# A Seminar Walk Across a Catalase Surface

## The starting design and how it sat

Our target was a bacterial protein labelled as a catalase, possibly one domain of it. Catalases break down hydrogen peroxide. Every structure and every verdict in this talk came from computation, not from the bench, so whether any of these designs really binds is unknown.

Target sequence: MFHPIRHFITITKHRNEVIRLCIKAGIGLQGLFHDLSKYSPTEFIPGAKYYTGKESPNNGERRETGYSLAWMHHKGRNKHHFEFWYDYDMKTKKIVPMDMPDRYIKEMFCDRVAASKTYNKKSYTQEAPLLYLTKSTAHEKMTETTYKKLLFLLKKLAKDGEKETLRFMRHCKELPTE

The binder was a small helical protein of 71 residues.

Starting design: NKKKKREKYRRALLRIVEDYGGGSHEHFVDRVFDRYMDSGDYSEEDFEDLKEQVREYLDSVARSDDDDDFF

The predicted pose of the binder on its target:
Amino acid sequence: MFHPIRHFITITKHRNEVIRLCIKAGIGLQGLFHDLSKYSPTEFIPGAKYYTGKESPNNGERRETGYSLAWMHHKGRNKHHFEFWYDYDMKTKKIVPMDMPDRYIKEMFCDRVAASKTYNKKSYTQEAPLLYLTKSTAHEKMTETTYKKLLFLLKKLAKDGEKETLRFMRHCKELPTE
Amino acid sequence: NKKKKREKYRRALLRIVEDYGGGSHEHFVDRVFDRYMDSGDYSEEDFEDLKEQVREYLDSVARSDDDDDFF
């Protein structure tokens, strides 16, 4: 069943939370442009069509059609997703992951935290984004450096909380890997 | 010549993107192709391998569960 209003509210609330986190992390201008592609017809129409409120609409699209064209569009346009940072390595002649710039790792952190709050609601804990990352196959899809930087931030979130982690992100010159 | 071969190869890669909705990964294909051409290796065998890798990558993105964002 088509749910354009519910989908719109959901992605807008998510974007607002990402913006709030990004401002506190010192990347507020970058955060303002977060996920604008989700309002394009290519992403919005499938998002409204497969909206459930319980999971990503992209999963519904995959189950029906075998793949998610909305997700393909999103990943190809948004630098805060590690999939964007794949390139051809001229020495090995392989398509491989490349290091993400720190400012996009920071945005990825904010995105993952905001998404965790959206889906976990009352069950959200400071450990939830860390647990999600460690249960996933993401470490196989990022460079070691990118993964370690994200892991550091999520571990800091779990230990020290959101306020302290955002303050650290705002003032650090280079994200640590350990 | 190099210009004709480059255009032929680029079009072949873009046709692969069309199987996944067209245009969504044009930036990725352009970037990967430019790197491939900069390598100085233009063999047909290497290009067929590149096409297979592009298809495998796009297929994995299109079909995999969402690992890092569920919007």

In the model, three regions of the binder met the target. Helix 2 lay against the target's strands, where Arg31 and Arg35 reached Asp87, and Val32 and Tyr36 covered Tyr88. Helix 3 ran from Lys93 and Ile95 on the target down to Met72 and Tyr67, with a short loop at His25 also sitting by Met72. Last came an acidic tail, ending in Phe70 and Phe71, which crossed a target surface carrying Lys38, Arg112 and Lys141.

Each design below carried one or more edits to the running best. Before each verdict, try a guess.

## The helix 2 face, helix 3 and the tail tip

The first design combined Arg31 to Ala, on helix 2, with Ala62 to Val, on helix 3. Arg31's side chain had hydrogen-bonded to the backbone of the target's Phe84 and Tyr86 and formed a salt bridge with its Asp87. Ala62 had rested on Tyr67 and Met72 and paired with Ser68, backbone to backbone. The result was a predicted loss, so the starting design stayed the running best. Ala31 only grazed Asp87, while Val62 kept its predecessor's contacts. The missing charge at 31 is the likelier cause, though the edits were not separated.

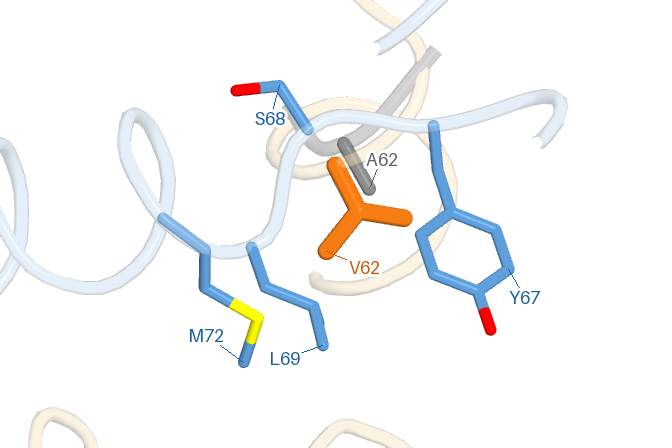
Ala62 to Val near the target's Tyr67, Ser68, Leu69 and Met72, with the old side chain in gray, the new one in orange and target residues in blue. Each close-up shows one of several predicted models, with close polar atoms joined by dashes; a bond that most other predictions lack is treated as absent in the text.

Next came Gly21 to Pro in a loop, with Val54 to Ser and Arg63 to Ile on helix 3. Gly21 had lightly touched the target's Leu69, Val54 had done the same at Ile95, and Arg63 had lain against Tyr67. The modelled interaction got weaker, and the running best was unchanged. All three replacements kept those same contacts, so the contacts do not explain the loss.

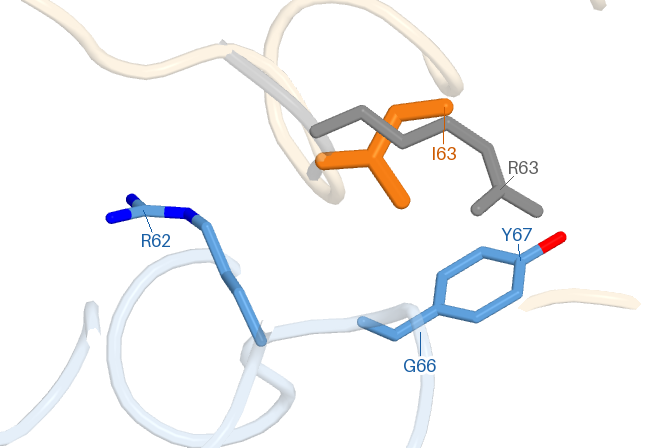
Arg63 to Ile beside the target's Arg62, Gly66 and Tyr67.

The third design held Gln53 to Glu, on helix 3, and Phe71 to Trp, at the tail's end. Gln53's side chain had hydrogen-bonded to the backbone of Lys93 and Ile95 while resting on Lys94 and Ile95. Phe71 had nestled among Thr10, His14, Lys38, Ala115, Thr118 and Tyr119, its backbone bonded to Lys38. The prediction barely moved, and the running best stood. Glu53 gave up the hydrogen bonds but gained a salt bridge with Lys94; Trp71 kept only Thr10. The new charge pair may have offset some of what was lost.

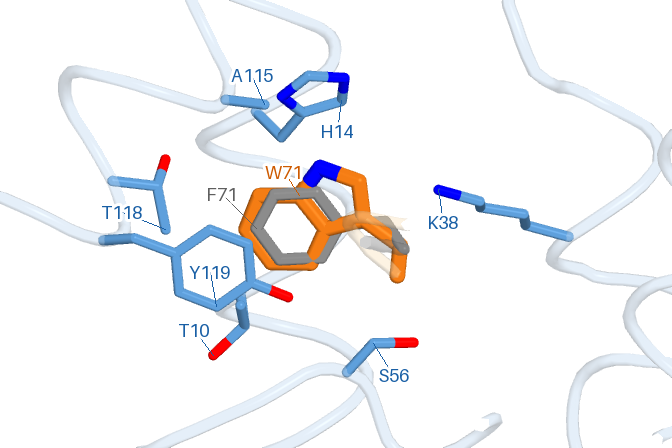
Phe71 to Trp among the target's Thr10, His14, Lys38, Ser56, Ala115, Thr118 and Tyr119.

Helix 2 then took three edits at once: Phe28 to Tyr, Arg31 to Leu and Tyr36 to Leu. Phe28 had covered the target's Tyr86 and Ile95, Arg31 had held Asp87 as before, and Tyr36 had sat on Tyr88. This combination was computed to be unfavorable, and it was not carried forward. Tyr28 exchanged Ile95 for Phe84, Leu31 found no lasting contact, and Leu36 kept Tyr88 and added Lys93. Neighboring Val32 also lost Asp87 and Ile95. Leucine has no charge to offer Asp87, which probably contributed.

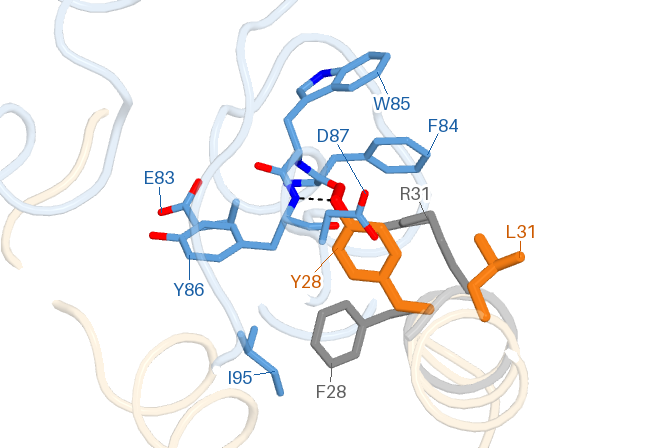
Phe28 to Tyr and Arg31 to Leu near the target's Glu83, Phe84, Trp85, Tyr86, Asp87 and Ile95.

## The Met72 contact and the acidic tail

Two distant edits came next: Leu58 to Asp, on helix 3, and Phe70 to Trp, in the tail. Leu58 had pressed on the target's Met72; Phe70 had covered Ala115 and Tyr119, with a backbone hydrogen bond to Tyr119. Here too there was a predicted loss, and the running best held. Asp58 still lay against Met72, and Trp70 kept its packing but not the hydrogen bond. A charged side chain is a poor match for greasy Met72, a plausible reason that does not clear Trp70.

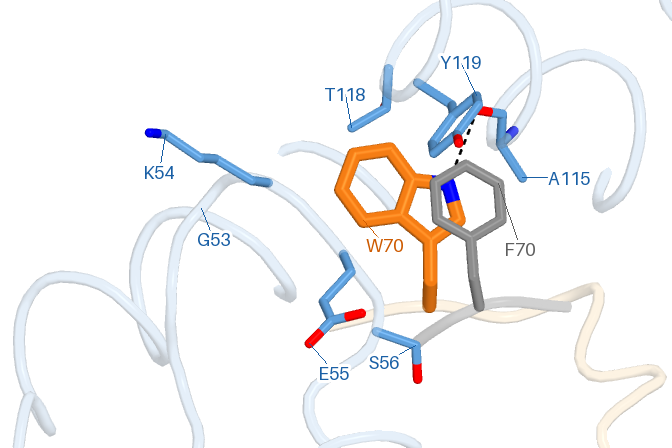
Phe70 to Trp near the target's Gly53, Lys54, Glu55, Ser56, Ala115, Thr118 and Tyr119.

The following design paired Asp41 to Glu, in the loop after helix 2, with Asp69 to Gly in the tail. Asp41 had formed a salt bridge with the target's Lys93, and Asp69 had leaned on Trp71. The computed change was close to nil, leaving the running best in place. Glu41 kept the salt bridge, as its unchanged charge would suggest. Gly69 left Trp71 and made a backbone hydrogen bond to Tyr132.

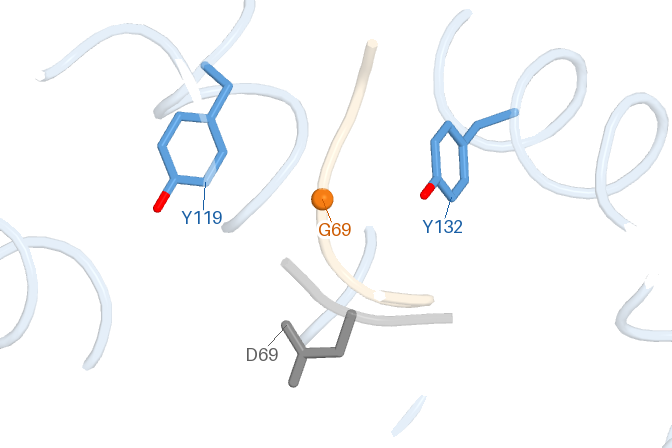
Asp69 to Gly near the target's Tyr119 and Tyr132, with the old binder laid onto the new pose.

Then came Tyr36 to Thr on helix 2, with Asp66 to Ser and Asp69 to Ser in the tail. Tyr36 had covered the target's Tyr88. Both aspartates had rested on Trp71, and Asp66's backbone had bonded to Tyr132. The modelled interaction weakened, so this design was dropped. Thr36 still touched Tyr88, but Ser66 merely brushed Lys141, and Ser69 made only light contacts around Trp71. Threonine offers Tyr88 less surface and no ring, one possible factor among three edits.

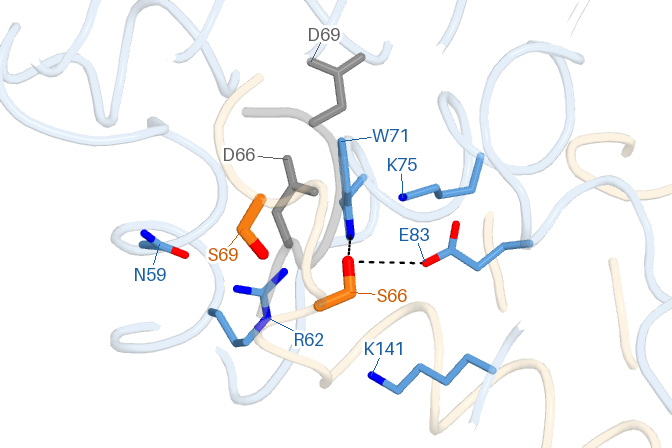
Asp69 to Ser and Asp66 to Ser near the target's Asn59, Arg62, Trp71, Lys75, Glu83 and Lys141, with the old binder laid onto the new pose.

The tail changed again with Asp65 to Glu and Asp66 to Tyr. Asp65 had only skimmed the target's Asn59 and Arg62; Asp66 had the Trp71 and Tyr132 contacts just described. The outcome was predicted to be about even, and the running best remained. Neither new side chain settled on the target, but Asp68 gained a salt bridge with Arg112, which may have made up the difference.

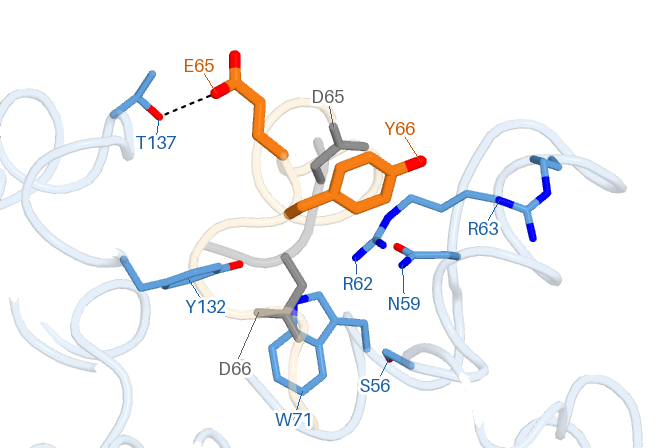
Asp66 to Tyr and Asp65 to Glu near the target's Ser56, Asn59, Arg62, Arg63, Trp71, Tyr132 and Thr137.

## The loop at residue 25 and the strand-facing side of helix 2

The next design brought His25 to Phe, in the loop before helix 2, and Ser64 to Asn, just after helix 3. His25 had packed on the target's Met72 and Gly76, its side chain hydrogen-bonded to Met72's backbone. Ser64 had a backbone hydrogen bond to Arg62. This one was a predicted gain and became the running best. Phe25 covered Met72, Lys75 and Gly76, while Asn64 kept the same backbone bond. A greasy ring against Met72 is the likely benefit, though Asn64 was not tested alone.

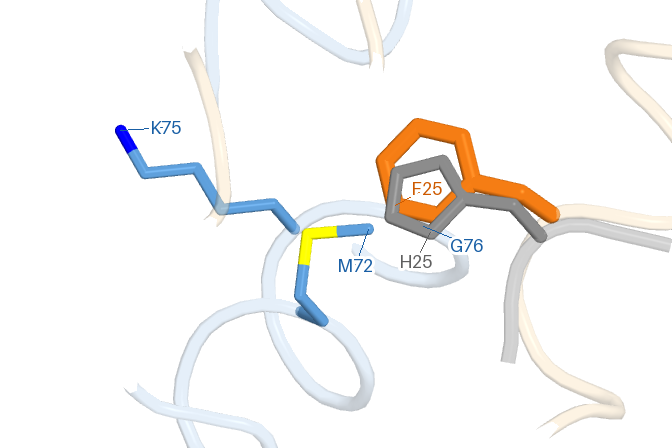
His25 to Phe beside the target's Met72, Lys75 and Gly76.

Onto that design went Phe28 to Met and Tyr36 to Phe, both on helix 2. Phe28 had touched the target's Tyr86 and Ile95, and Tyr36 had touched Tyr88. The pair was computed to be favorable, and it replaced the running best. Met28 kept Tyr86 but released Ile95, which the binder's Leu50 picked up. Phe36 stayed on Tyr88, retaining its ring without the polar hydroxyl. That may have helped, but the two edits cannot be told apart.

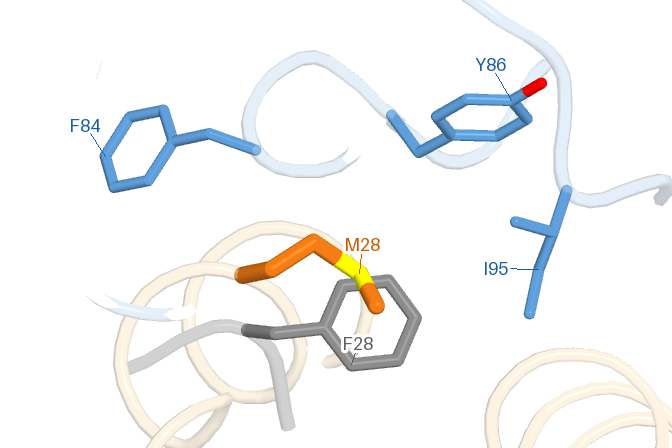
Phe28 to Met near the target's Phe84, Tyr86 and Ile95.

## Around residue 25, helix 3 and the tail junction

Three edits followed: Tyr57 to Arg and Ala62 to Arg on helix 3, and Asp69 to Pro in the tail. Tyr57 had rested on the target's Tyr86, its side chain bonded to Glu83's backbone. Ala62 had its usual place by Tyr67, Ser68 and Met72, and Asp69 now had a salt bridge with Arg62 as well as contact with Trp71. Little difference was predicted, and the running best stayed. Arg57 stacked up equally close contact with Tyr86 plus a hydrogen bond, Arg62 on the binder kept Ala62's contacts, and Pro69 moved to Arg112 and Tyr132. Losses and replacements may simply have balanced.

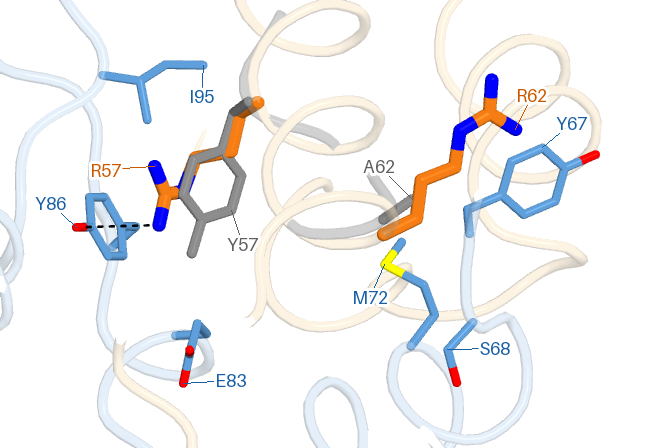
Ala62 to Arg and Tyr57 to Arg near the target's Tyr67, Ser68, Met72, Glu83, Tyr86 and Ile95.

Next were Phe25 to Tyr, Ser39 to Asn at the end of helix 2, and Asp69 to Tyr. Phe25 had covered the target's Met72, Lys75, Gly76 and Glu83; Ser39 had touched Met90; Asp69 had bridged to Arg62. A predicted loss followed, and the running best survived. Tyr25 kept only Met72 and Gly76, and Asn39 kept Met90. Tyr69 gained several contacts, including Arg112 and Ser116, without rescuing the design. The reduced packing at 25 may be to blame.

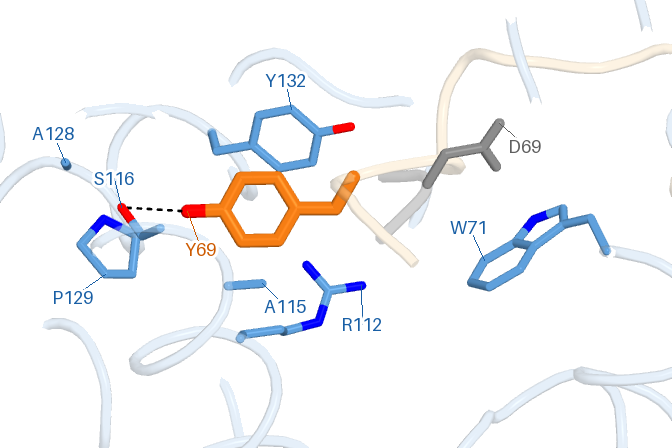
Asp69 to Tyr near the target's Trp71, Arg112, Ala115, Ser116, Ala128, Pro129 and Tyr132.

Ala62 to Arg then returned, this time with Asp65 to Pro. Ala62 had the contacts already described, and Asp65 had formed salt bridges with the target's Arg62 and Lys75, close to the like charge of Glu83. Once more the prediction was nearly flat, and nothing was carried forward. The binder's Arg62 again kept Ala62's contacts, and Pro65 lay on the target's Arg62. The salt bridge to Arg112 passed from Asp68 to Asp67, which may have softened the loss of charge at 65.

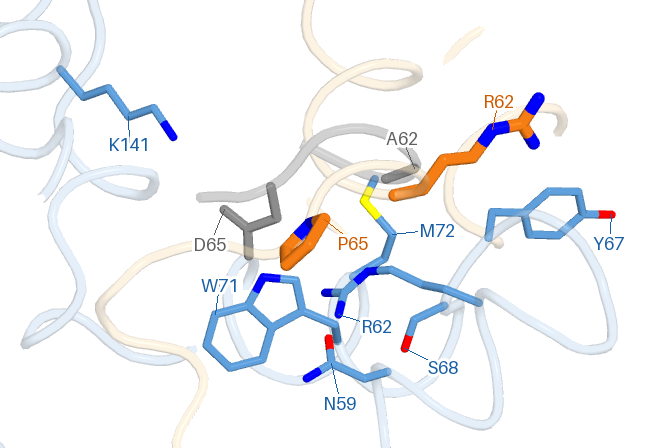
Ala62 to Arg and Asp65 to Pro near the target's Asn59, Arg62, Tyr67, Ser68, Trp71, Met72 and Lys141.

Phe25 to Tyr came back alongside Leu58 to Ile. Phe25 had its four-residue patch on the target, and Leu58 had Met72. The modelled interaction got weaker, leaving the running best alone. Tyr25 again lost Lys75 and Glu83, while Ile58 still met Met72. The smaller patch at 25 is a reasonable suspect, but Ile58 could share the blame.

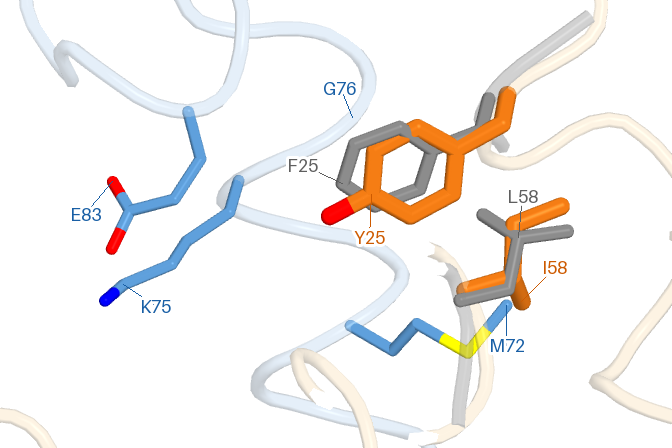
Phe25 to Tyr and Leu58 to Ile near the target's Met72, Lys75, Gly76 and Glu83.

A further design joined Phe25 to Tyr with Arg63 to Phe. Phe25 was placed as before, and Arg63 had lain on the target's Tyr67. It too was computed to be unfavorable and was set aside. Tyr25's side chain now hydrogen-bonded to the backbone of Met72 and Gly76, yet Lys75 and Glu83 were lost again. Phe63 touched Gly66 and Tyr67. The new hydrogen bonds apparently did not repay the lost packing, if position 25 was the cause.

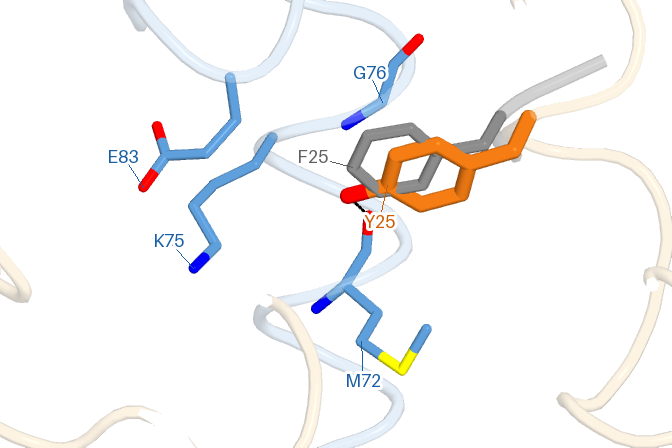
Phe25 to Tyr near the target's Met72, Lys75, Gly76 and Glu83.

## The tail end and the foot of helix 3

Now Gly22 to Ala, in the first loop, joined Tyr57 to Arg and Phe70 to Asp. Gly22 had no lasting contact; Tyr57 had Tyr86 and Glu83's backbone; Phe70 had packed on the target's Arg112 and Ala115. This was a predicted gain and the new running best. Ala22 reached Met72, and Arg57 bonded to Tyr86. Asp70 formed a salt bridge with Lys38 and a hydrogen bond with His14, despite the nearby like charges of Asp35 and Asp111. The pairing with Lys38 is an attractive explanation, but the three edits arrived together.

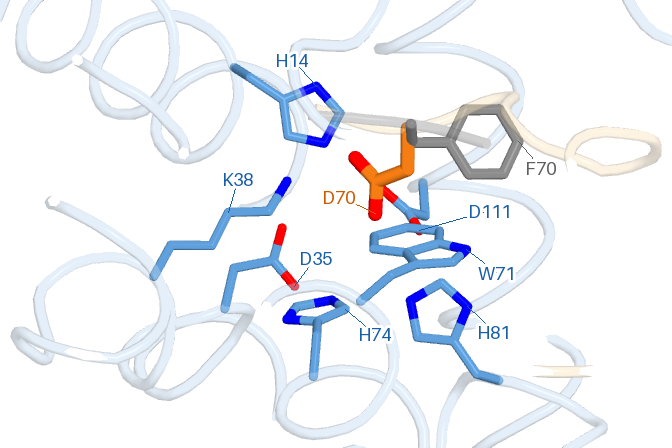
Phe70 to Asp near the target's His14, Asp35, Lys38, Trp71, His74, His81 and Asp111.

The last design carried Arg63 to Tyr and Asn64 to Glu. Arg63's side chain had bonded to the backbone of the target's Gly66 while covering Tyr67, and Asn64's backbone had bonded to Arg62. The verdict was a predicted loss, and the running best stood. Tyr63 packed on Gly66 and Tyr67 without the hydrogen bond, while Glu64 gained a salt bridge with Lys141. Losing arginine's hydrogen bond may have outweighed that new charge pair.

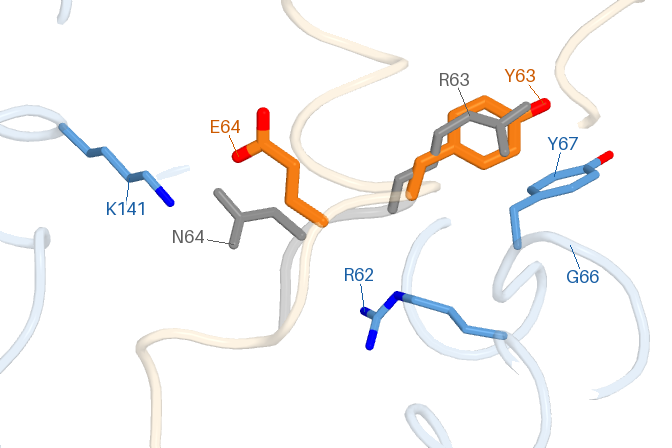
Arg63 to Tyr and Asn64 to Glu near the target's Arg62, Gly66, Tyr67 and Lys141.

## The overall best

The overall best was therefore the design with Ala22, Arg57 and Asp70, built on Phe25, Asn64, Met28 and Phe36. Compared with the start, it showed a large predicted gain.

Final design: NKKKKREKYRRALLRIVEDYGAGSFEHMVDRVFDRFMDSGDYSEEDFEDLKEQVRERLDSVARNDDDDDDF

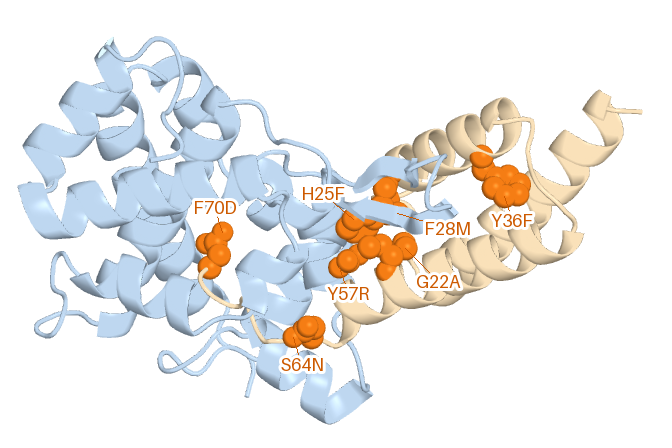
The whole final complex, with the target in pale blue, the binder in pale orange and the side chains that differ from the start as orange spheres.

## What this target wants from a binder

Around the target's Met72, the predictions favored greasy side chains: Phe at 25 and Leu at 58. Tyr at 25 appeared in three losing designs, each time without the Lys75 and Glu83 packing, though always beside other edits. Asp and Ile at 58 also appeared only in losses, again in company.

Against the strands, the predictions favored keeping Arg31 for Asp87 and the backbone nearby; both Ala and Leu there came with losses. Position 36 seemed to suit an aromatic ring over Tyr88, with Phe in a gaining design and Leu and Thr in losing ones. Met at 28 belonged to a gain and Tyr to a loss, but neither was isolated.

At the foot of helix 3, Arg63 looked worth keeping by Tyr67, since Ile, Phe and Tyr all came with losses. Arg was tolerated at 57 and 62.

In the tail, the predictions favored acidic residues facing Lys38, Arg62, Arg112 and Lys141. Asp70 belonged to a gain, whereas Trp70 belonged to a loss. Single positions there were forgiving: 65 accepted Glu or Pro, and 69 accepted Gly or Pro, with little change. What to avoid, then, is trimming the packing around Met72, removing the charge that meets Asp87, or counting on a few new tail contacts to pay for either.